The target is the sulfur reduction protein DsrE from Bacteroidota: MKTIFYSTVVIVMTLFTSCGSLAQNTVDTNKNNYVVLTKKVPQLEPIILTAEALKEEDGSNFGQFEVIICGKEIGDITDSSKMNGFIVRAENVGVKLVACGFSLNKFKVDTTKVPDEMKTVENGILYNLQLQKKGYNSLSL

The starting binder is a 115-residue nanobody: QVQLVESGGALVQPGGSLRLSCAASGFTVSRRSMRWYRQAPGKEREWVAGMRRFDGDTSYEDSVKGRFTISRDDARNTVYLQMNSLKPEDTAVYYCNVLVKERYWGQGTQVTVSS

Predicted starting complex, target first:
């Protein structure tokens, strides 16, 4: 049972070095970071439930959790009756909701009705791959 | 009980500056995205500025970019809108807004820009 004690010391040393004062815009590589790409608003239900479970499981190791919404049904994000509950729950757990600007444009969504709680990126597929390059655990539905 | 109280609206000359305050209770401003809207007489309420909970990211309607700044004081549970280089077309009732269970609005504060 001696091997467990040295793992604890290593973890403490790693946490100390991750507290750098200059990195405001960098992803904390000592944490578990997640990105999910979905094409359907109703899938936000199981996605947010997953984020809640991972937050409990990871504890202090829970990092960023981002959800990118793309595809032809993206217009559903403009329906406040569908989206308001998800926005509140996402903010409670620490889920960032991201809209794909390419999809908004291609499917002629009225962008004035997109919740401004959501970040819009130019291309959700590119953004997903950029996050994967930063070591995010990725799932596409 | 969620409550938003706007203050700081006044009559100012064109080119002047004004800071609006939105005092919040019943929730913590740092845990929600916060937003400013305005409504000119006879017009629909329009979005002016927002601050997203995550990243501290701010965004502005095109006509106010570079003139207006949204900010937050977590110790006072208050959101601000700093308005510089004010124009007559900025005349409106200004509202802050939050989504908690539903969208909540304050009663508004009147800003009038005229000579």
């Amino acid at each position: 049972m001696k091997t467990i004690f040295y793992s604890t010391v290593v973890i403490v040393m790693t946490l100390f070095t991750s507290c750098g004062s200059l990195a405001q815009n960098t992803v904390d590589t000592n944490k578990n970071n997640y990105v999910v790409l979905t094409k359907k608003v109703p899938q936000l239900e199981p996605i947010i439930l997953t984020a809640e479970a991972l937050k409990e499981e990871d504890g202090s190791n829970f990092g960023q959790f981002e959800v990118i919404i793309c595809g032809k049904e993206i217009g559903d994000i403009t329906d406040s009756s569908k989206m308001n509950g998800f926005i509140v729950r996402a903010e409670n757990v620490g889920v960032k909701l991201v809209a794909c600007g390419f999809s908004l444009n291609k499917f002629k969504v009225d962008t004035t009705k997109v919740p401004d709680e959501m970040k819009t990126v130019e291309n959700g597929i590119l953004y997903n791959l950029q996050l994967q390059k930063k070591g995010y655990n990725s799932l596409s539905l | 009980q969620v409550q938003l109280v706007e203050s700081g609206g006044a009559l100012v000359q064109p080119g002047g500056s004004l800071r609006l305050s939105c005092a919040a209770s019943g929730f913590t401003v740092s845990r929600r995205s916060m937003r400013w809207y305005r409504q000119a007489p006879g017009k629909e309420r329009e979005w002016v500025a927002g601050m997203r909970r995550f990243d501290g990211d701010t965004s502005y309607e095109d006509s106010v970019k570079g003139r207006f700044t949204i900010s937050r004081d977590d110790a006072r549970n208050t959101v601000y809108l700093q308005m510089n280089s004010l124009k007559p077309e900025d005349t409106a009732v200004y509202y802050c807004n939050v989504l908690v269970k539903e969208r909540y609005w304050g009663q508004g504060t009147q800003v009038t820009v005229s000579s």

The site on the target spans a helical stretch (Asn84, Ile87, Val88, Glu91, Asn92, Val93), the neighbouring Gly94, a loop from Pro115 to Met118 that carries the acidic Asp116 and Glu117, and two strand lysines, Lys96 and Lys119. Residues are numbered sequentially along each chain, not by an antibody scheme. All structures and effects described here are computed, and none has been confirmed by experiment.

Each step makes one substitution in the running best, which at first is the starting nanobody.

In which direction does changing the binder's phenylalanine 54 to glutamine push predicted binding? Nowhere; it stays about level, and Phe54 is kept. In CDR2, Phe54 rests against the target's Glu91, Gly94, Val95 and Lys96. Glutamine keeps these contacts and adds a hydrogen bond to the Val95 backbone, while the binder's Arg52 loses its hydrogen bonds to the target backbone at Asp116 and Met118. Gain and loss may offset each other.

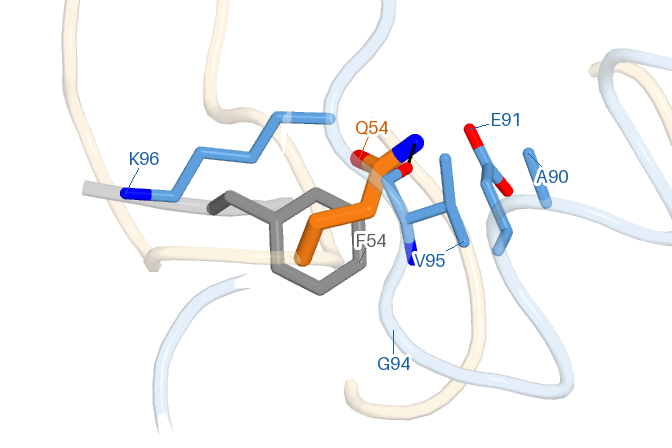
Phenylalanine 54 (gray) to glutamine (orange) is shown with target residues in blue, including Glu91, Gly94, Val95 and Lys96. In every panel, a dashed line is a polar contact in that particular model; the discussion ignores those that don't recur across predictions.

Claim: the serine 33 to arginine variant is a better predicted binder than the running best. Agree or disagree? Disagree; it is predicted to bind far worse, so Ser33 stays. This CDR1 serine hydrogen-bonds to the target's Glu91 and sits against Glu117. With arginine, no reliable binding pose emerges. Although the acidic neighbours would seem to suit a positive charge, there is probably too little room for so long a side chain.

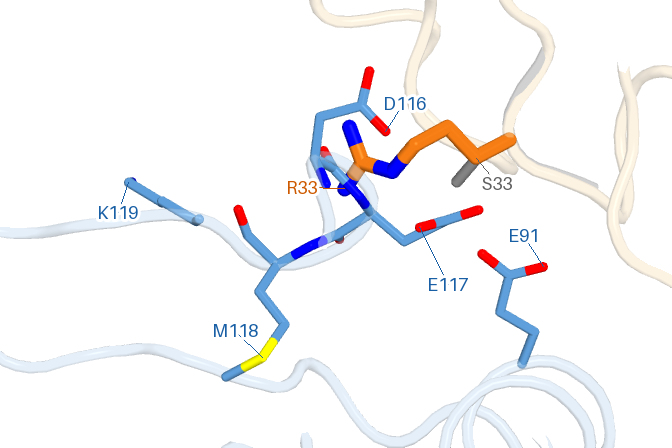
Serine 33 to arginine is overlaid on the earlier pose, near target Glu91, Asp116 and Glu117.

Should the binder with arginine 32 changed to asparagine be expected to bind worse than the running best? Yes, far worse, and the substitution is dropped. Arg32, in CDR1, hydrogen-bonds to Asn92 on the target helix. Asparagine can also form hydrogen bonds but may be too short to make this one, and the variant cannot be placed on the target with confidence.

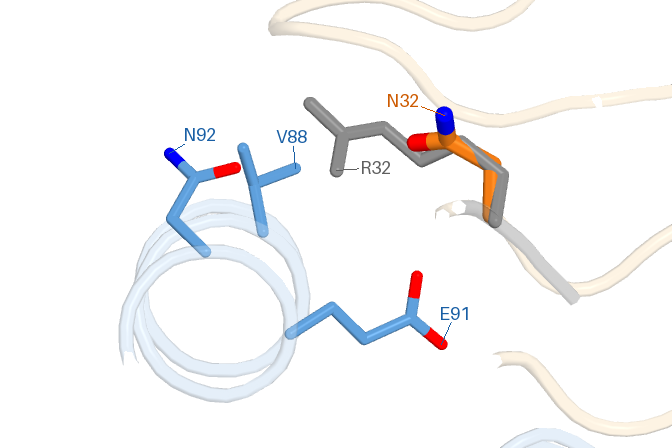
Arginine 32 to asparagine is overlaid on the earlier pose, near target Val88, Glu91 and Asn92.

True or false: changing the binder's phenylalanine 54 to tryptophan alters predicted binding very little. True, and the running best is unchanged. The larger ring keeps contact with the target's Lys96 and trades Glu91, Gly94 and Val95 for Lys119. The binder's Arg52 again loses its hydrogen bonds to the target backbone, along with its packing against Met118, so those contacts appear dispensable in this setting.

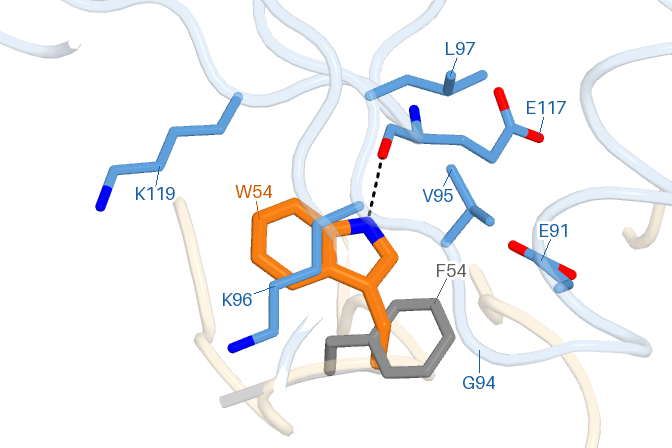
Phenylalanine 54 to tryptophan is shown with target Glu91, Gly94, Val95, Lys96 and Lys119.

Does changing the binder's arginine 32 to valine tighten or loosen the modelled complex? It loosens it greatly, and Arg32 remains. Valine's short, nonpolar side chain cannot reproduce the hydrogen bond to the target's Asn92, which may be part of why the variant has no dependable pose.

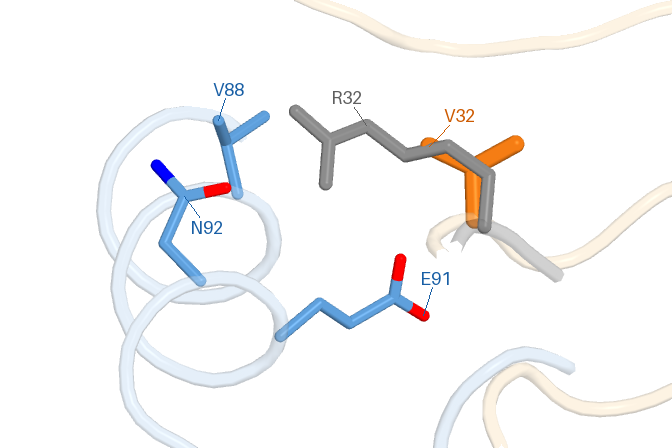
Arginine 32 to valine is overlaid on the earlier pose, near target Val88, Glu91 and Asn92.

Which way does changing the binder's arginine 32 to glutamate move predicted binding? Downward, so it is not kept. The charge is reversed at the residue that bonds to the target's Asn92, and the pose becomes uncertain. Yet the drop is smaller than with neutral asparagine or valine, so charge alone does not explain this position. Glutamate's greater length may count for something.

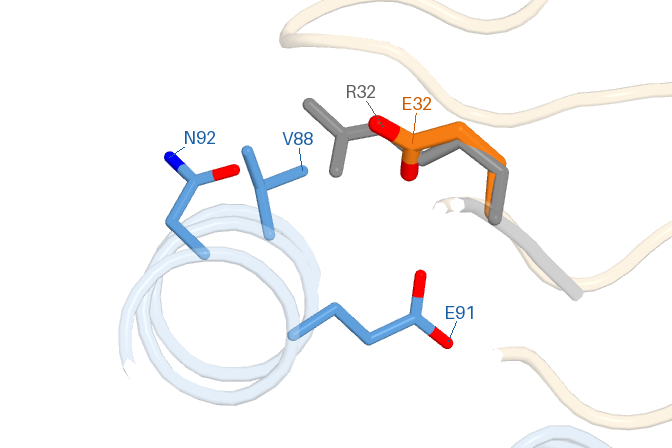
Arginine 32 to glutamate is overlaid on the earlier pose, near target Val88, Glu91 and Asn92.

Claim: changing the binder's arginine 52 to glutamate improves predicted binding. Agree or disagree? Disagree; the prediction is far worse, and Arg52 stays. This CDR2 arginine donates hydrogen bonds to the target backbone at Asp116 and Met118 and lies against Glu117 and Met118. Glutamate yields no trustworthy pose, plausibly in part because it brings a negative charge to an acidic loop.

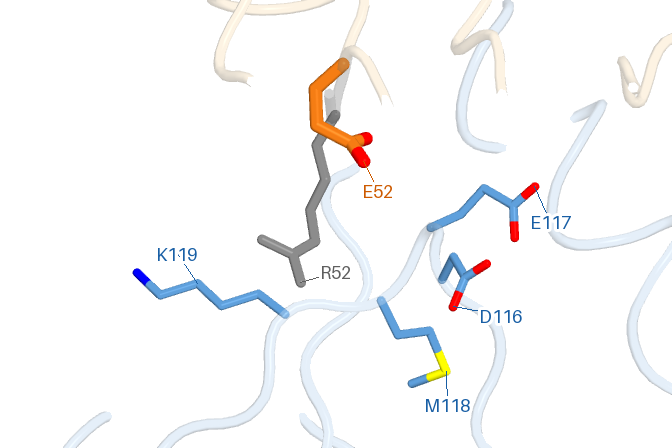
Arginine 52 to glutamate is shown with target Asp116, Glu117, Met118 and Lys119.

Is the arginine 52 to lysine variant of the binder expected to bind worse than the running best? Yes, much worse, and it is set aside. Lysine preserves the charge beside the target's acidic loop, but the complex still cannot be modelled with confidence. This suggests that arginine's reach and broad, flat guanidinium group matter beyond the charge.

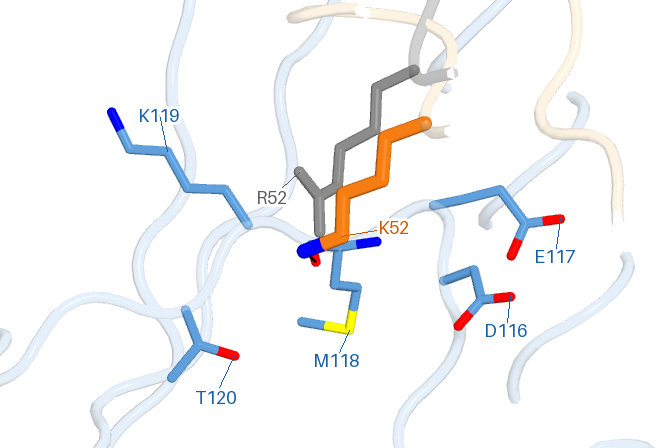
Arginine 52 to lysine is shown with target Asp116 through Thr120.

True or false: changing the binder's arginine 35 to lysine has very little effect on predicted binding. False; predicted binding improves, and this variant becomes the running best. Arg35, in CDR1, contacts the target's Asp116 and Glu117 and forms salt bridges with both. Lys35 still touches Asp116 and bridges to Glu117, while the binder's framework Tyr37 gains a hydrogen bond to Asp116. The slimmer side chain may let the loop settle against the framework.

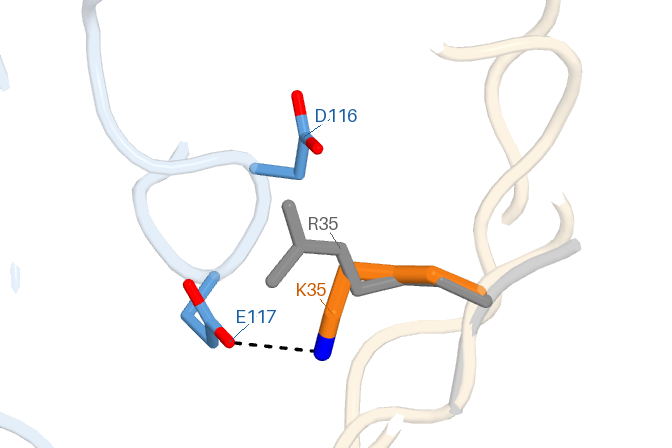
Arginine 35 to lysine is shown with target Asp116 and Glu117.

In the model, does changing the binder's aspartate 55 to threonine tighten or loosen the complex? It loosens the modelled complex sharply, so Asp55 is retained. This CDR2 aspartate forms a salt bridge with the target's Lys96. Threonine is polar but uncharged, and losing the charge pair probably explains why no clear pose is found.

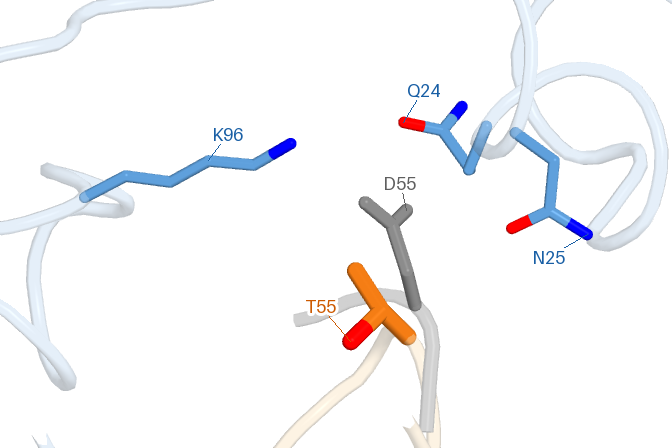
Aspartate 55 to threonine is overlaid on the earlier pose, near target Gln24, Asn25 and Lys96.

In which direction does changing the binder's arginine 52 to asparagine push predicted binding? Steeply downward, and the running best stands. The variant has no reliable placement. Asparagine can donate hydrogen bonds, but it is probably too short to lie along the target loop from Asp116 to Met118 as arginine does.

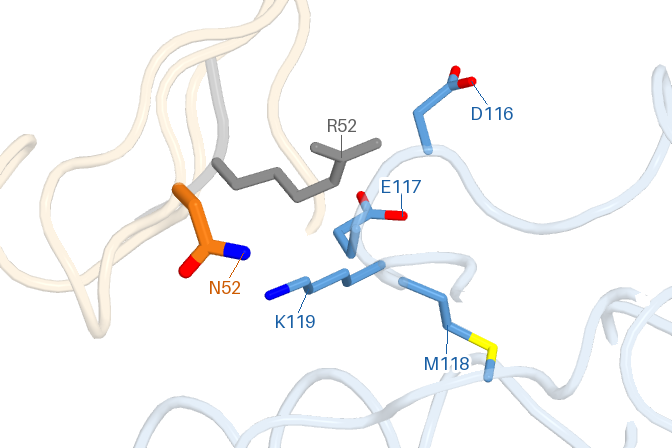
Arginine 52 to asparagine is shown with target Asp116, Glu117, Met118 and Lys119.

Claim: the arginine 103 to asparagine variant is a better predicted binder than the running best. Agree or disagree? Disagree; it is computed to bind far worse and is discarded. Arg103, in CDR3, forms a salt bridge with the target's Glu117. Asparagine leaves the pose in doubt, presumably because it has neither the charge nor the length for that pairing.

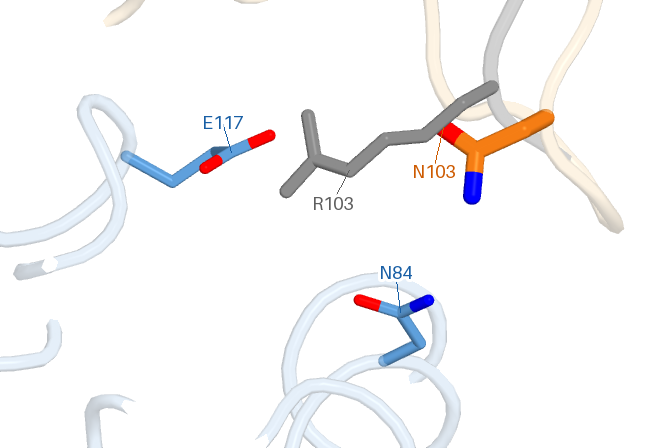
Arginine 103 to asparagine is shown with target Asn84 and Glu117.

Should changing the binder's aspartate 55 to phenylalanine be expected to weaken binding? Yes, predicted binding is far weaker, and Asp55 stays. A nonpolar ring cannot form the salt bridge to the target's Lys96, and no convincing pose results. That both small threonine and bulky phenylalanine fare so poorly points to the missing charge.

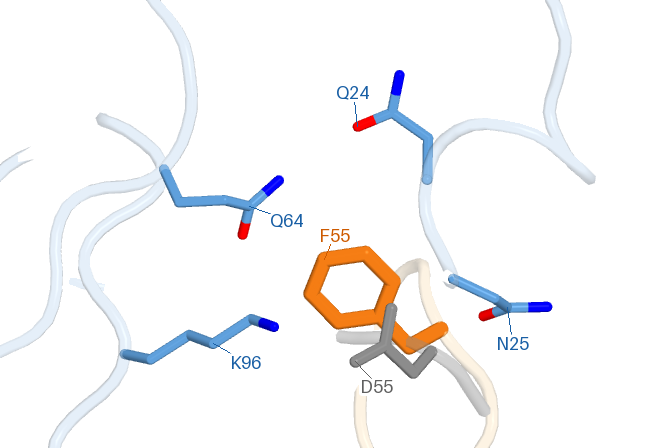
Aspartate 55 to phenylalanine is overlaid on the earlier pose, near target Gln24, Asn25, Gln64 and Lys96.

True or false: changing the binder's valine 100 to alanine leaves predicted binding nearly unchanged. False; the prediction improves, and Ala100 joins Lys35 in the running best. Either side chain at this CDR3 position only grazes the target's Val88. Elsewhere, the binder's Arg52 gains contact with the target's Lys119. A small shift in fit is possible, but the local contacts do not explain the gain.

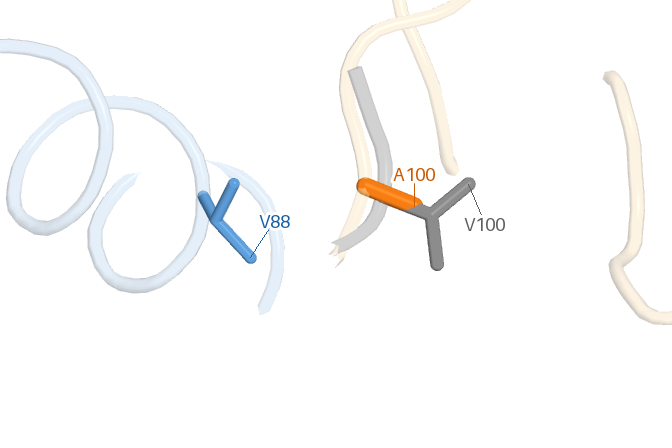
Valine 100 to alanine is shown with target Val88.

Does changing the binder's arginine 103 to phenylalanine tighten or loosen the modelled complex? It loosens it greatly, so Arg103 is kept. Phenylalanine offers bulk but no salt bridge to the target's Glu117, and the binder's position becomes uncertain. Together with the asparagine step, this suggests that the position needs a positive charge.

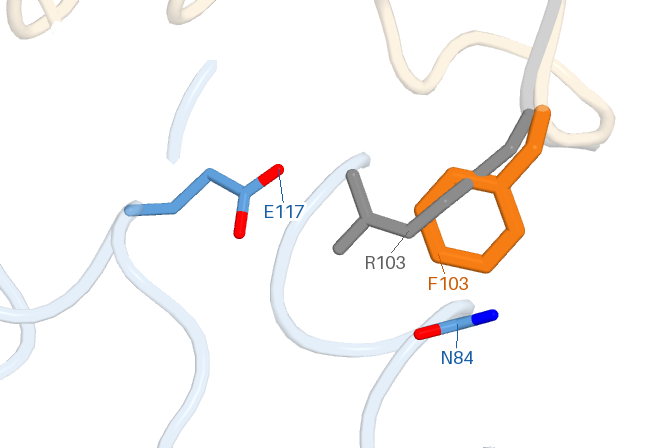
Arginine 103 to phenylalanine is overlaid on the earlier pose, near target Asn84 and Glu117.

Which way does changing the binder's phenylalanine 54 to proline move predicted binding? Strongly upward, and Pro54 is carried forward. Proline keeps contact with the target's Gly94 and Lys96 but gives up Glu91 and Val95, so added contact is not the explanation. Since glutamine and tryptophan make little difference here, the benefit may come from proline's ring holding the CDR2 backbone in a favorable shape.

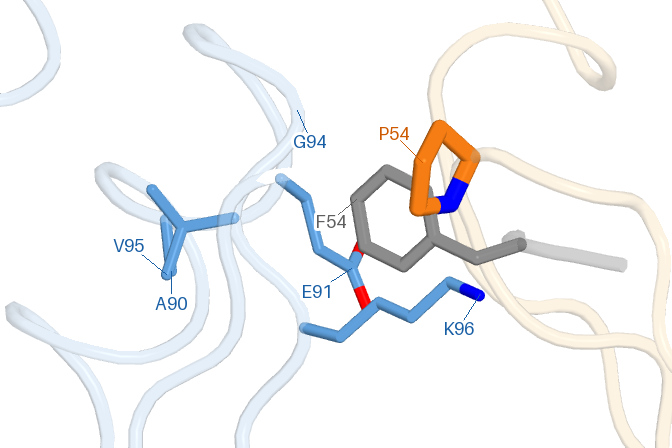
Phenylalanine 54 to proline is shown with target Glu91, Gly94, Val95 and Lys96.

Claim: the arginine 52 to tyrosine variant of the binder beats the running best in predicted binding. Agree or disagree? Disagree; it is predicted to bind worse, and Arg52 remains. Tyrosine keeps the hydrogen bond to the target's Asp116 backbone but loses the one to Met118, and it rests on Asp116 and Glu117 instead of Met118 and Lys119. The binder's Lys35 also loses the packing against Glu117 that it has in the running best. A long, flat side chain may partly imitate arginine, which would fit a milder drop than with glutamate, lysine or asparagine.

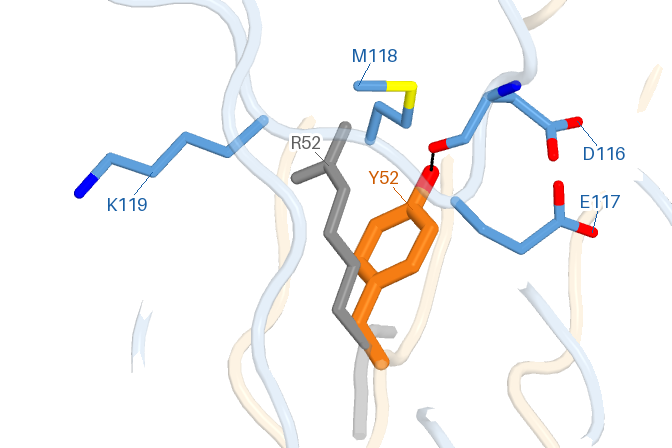
Arginine 52 to tyrosine is shown with target Asp116, Glu117, Met118 and Lys119.

The best design overall combines arginine 35 to lysine, valine 100 to alanine and phenylalanine 54 to proline. It is predicted to bind far better than the starting nanobody, with a confidently modelled interface.

Its sequence is: QVQLVESGGALVQPGGSLRLSCAASGFTVSRRSMKWYRQAPGKEREWVAGMRRPDGDTSYEDSVKGRFTISRDDARNTVYLQMNSLKPEDTAVYYCNVLAKERYWGQGTQVTVSS

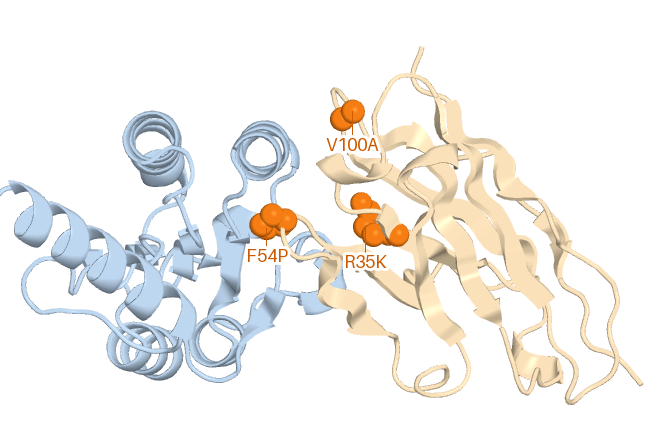
The final complex shows the target in pale blue and the binder in pale orange, with Lys35, Pro54 and Ala100 as orange spheres.

The predictions favor a binder that surrounds the target's acidic loop with long, positive side chains. Lys35 and Arg103 pair with the target's Glu117, and Arg52 lies along the loop backbone, while the binder's framework Tyr37 and Trp47 meet Asp116. Lysine and arginine are not interchangeable: position 35 prefers the first and position 52 the second.

Along the target helix, the predictions favor arginine at binder position 32 for Asn92 and a small, polar serine at 33 for Glu91. The binder's Arg53 and Leu99 also contact this helix, though neither is tested. Beside the target's Lys96, the favored pairing is proline at 54 and a negative aspartate at 55, and at the edge of the interface alanine does better than valine at 100. The changes to avoid, on these predictions, are replacing the arginines at 32, 52 or 103, removing the charge at 55, and putting a residue as large as arginine at 33.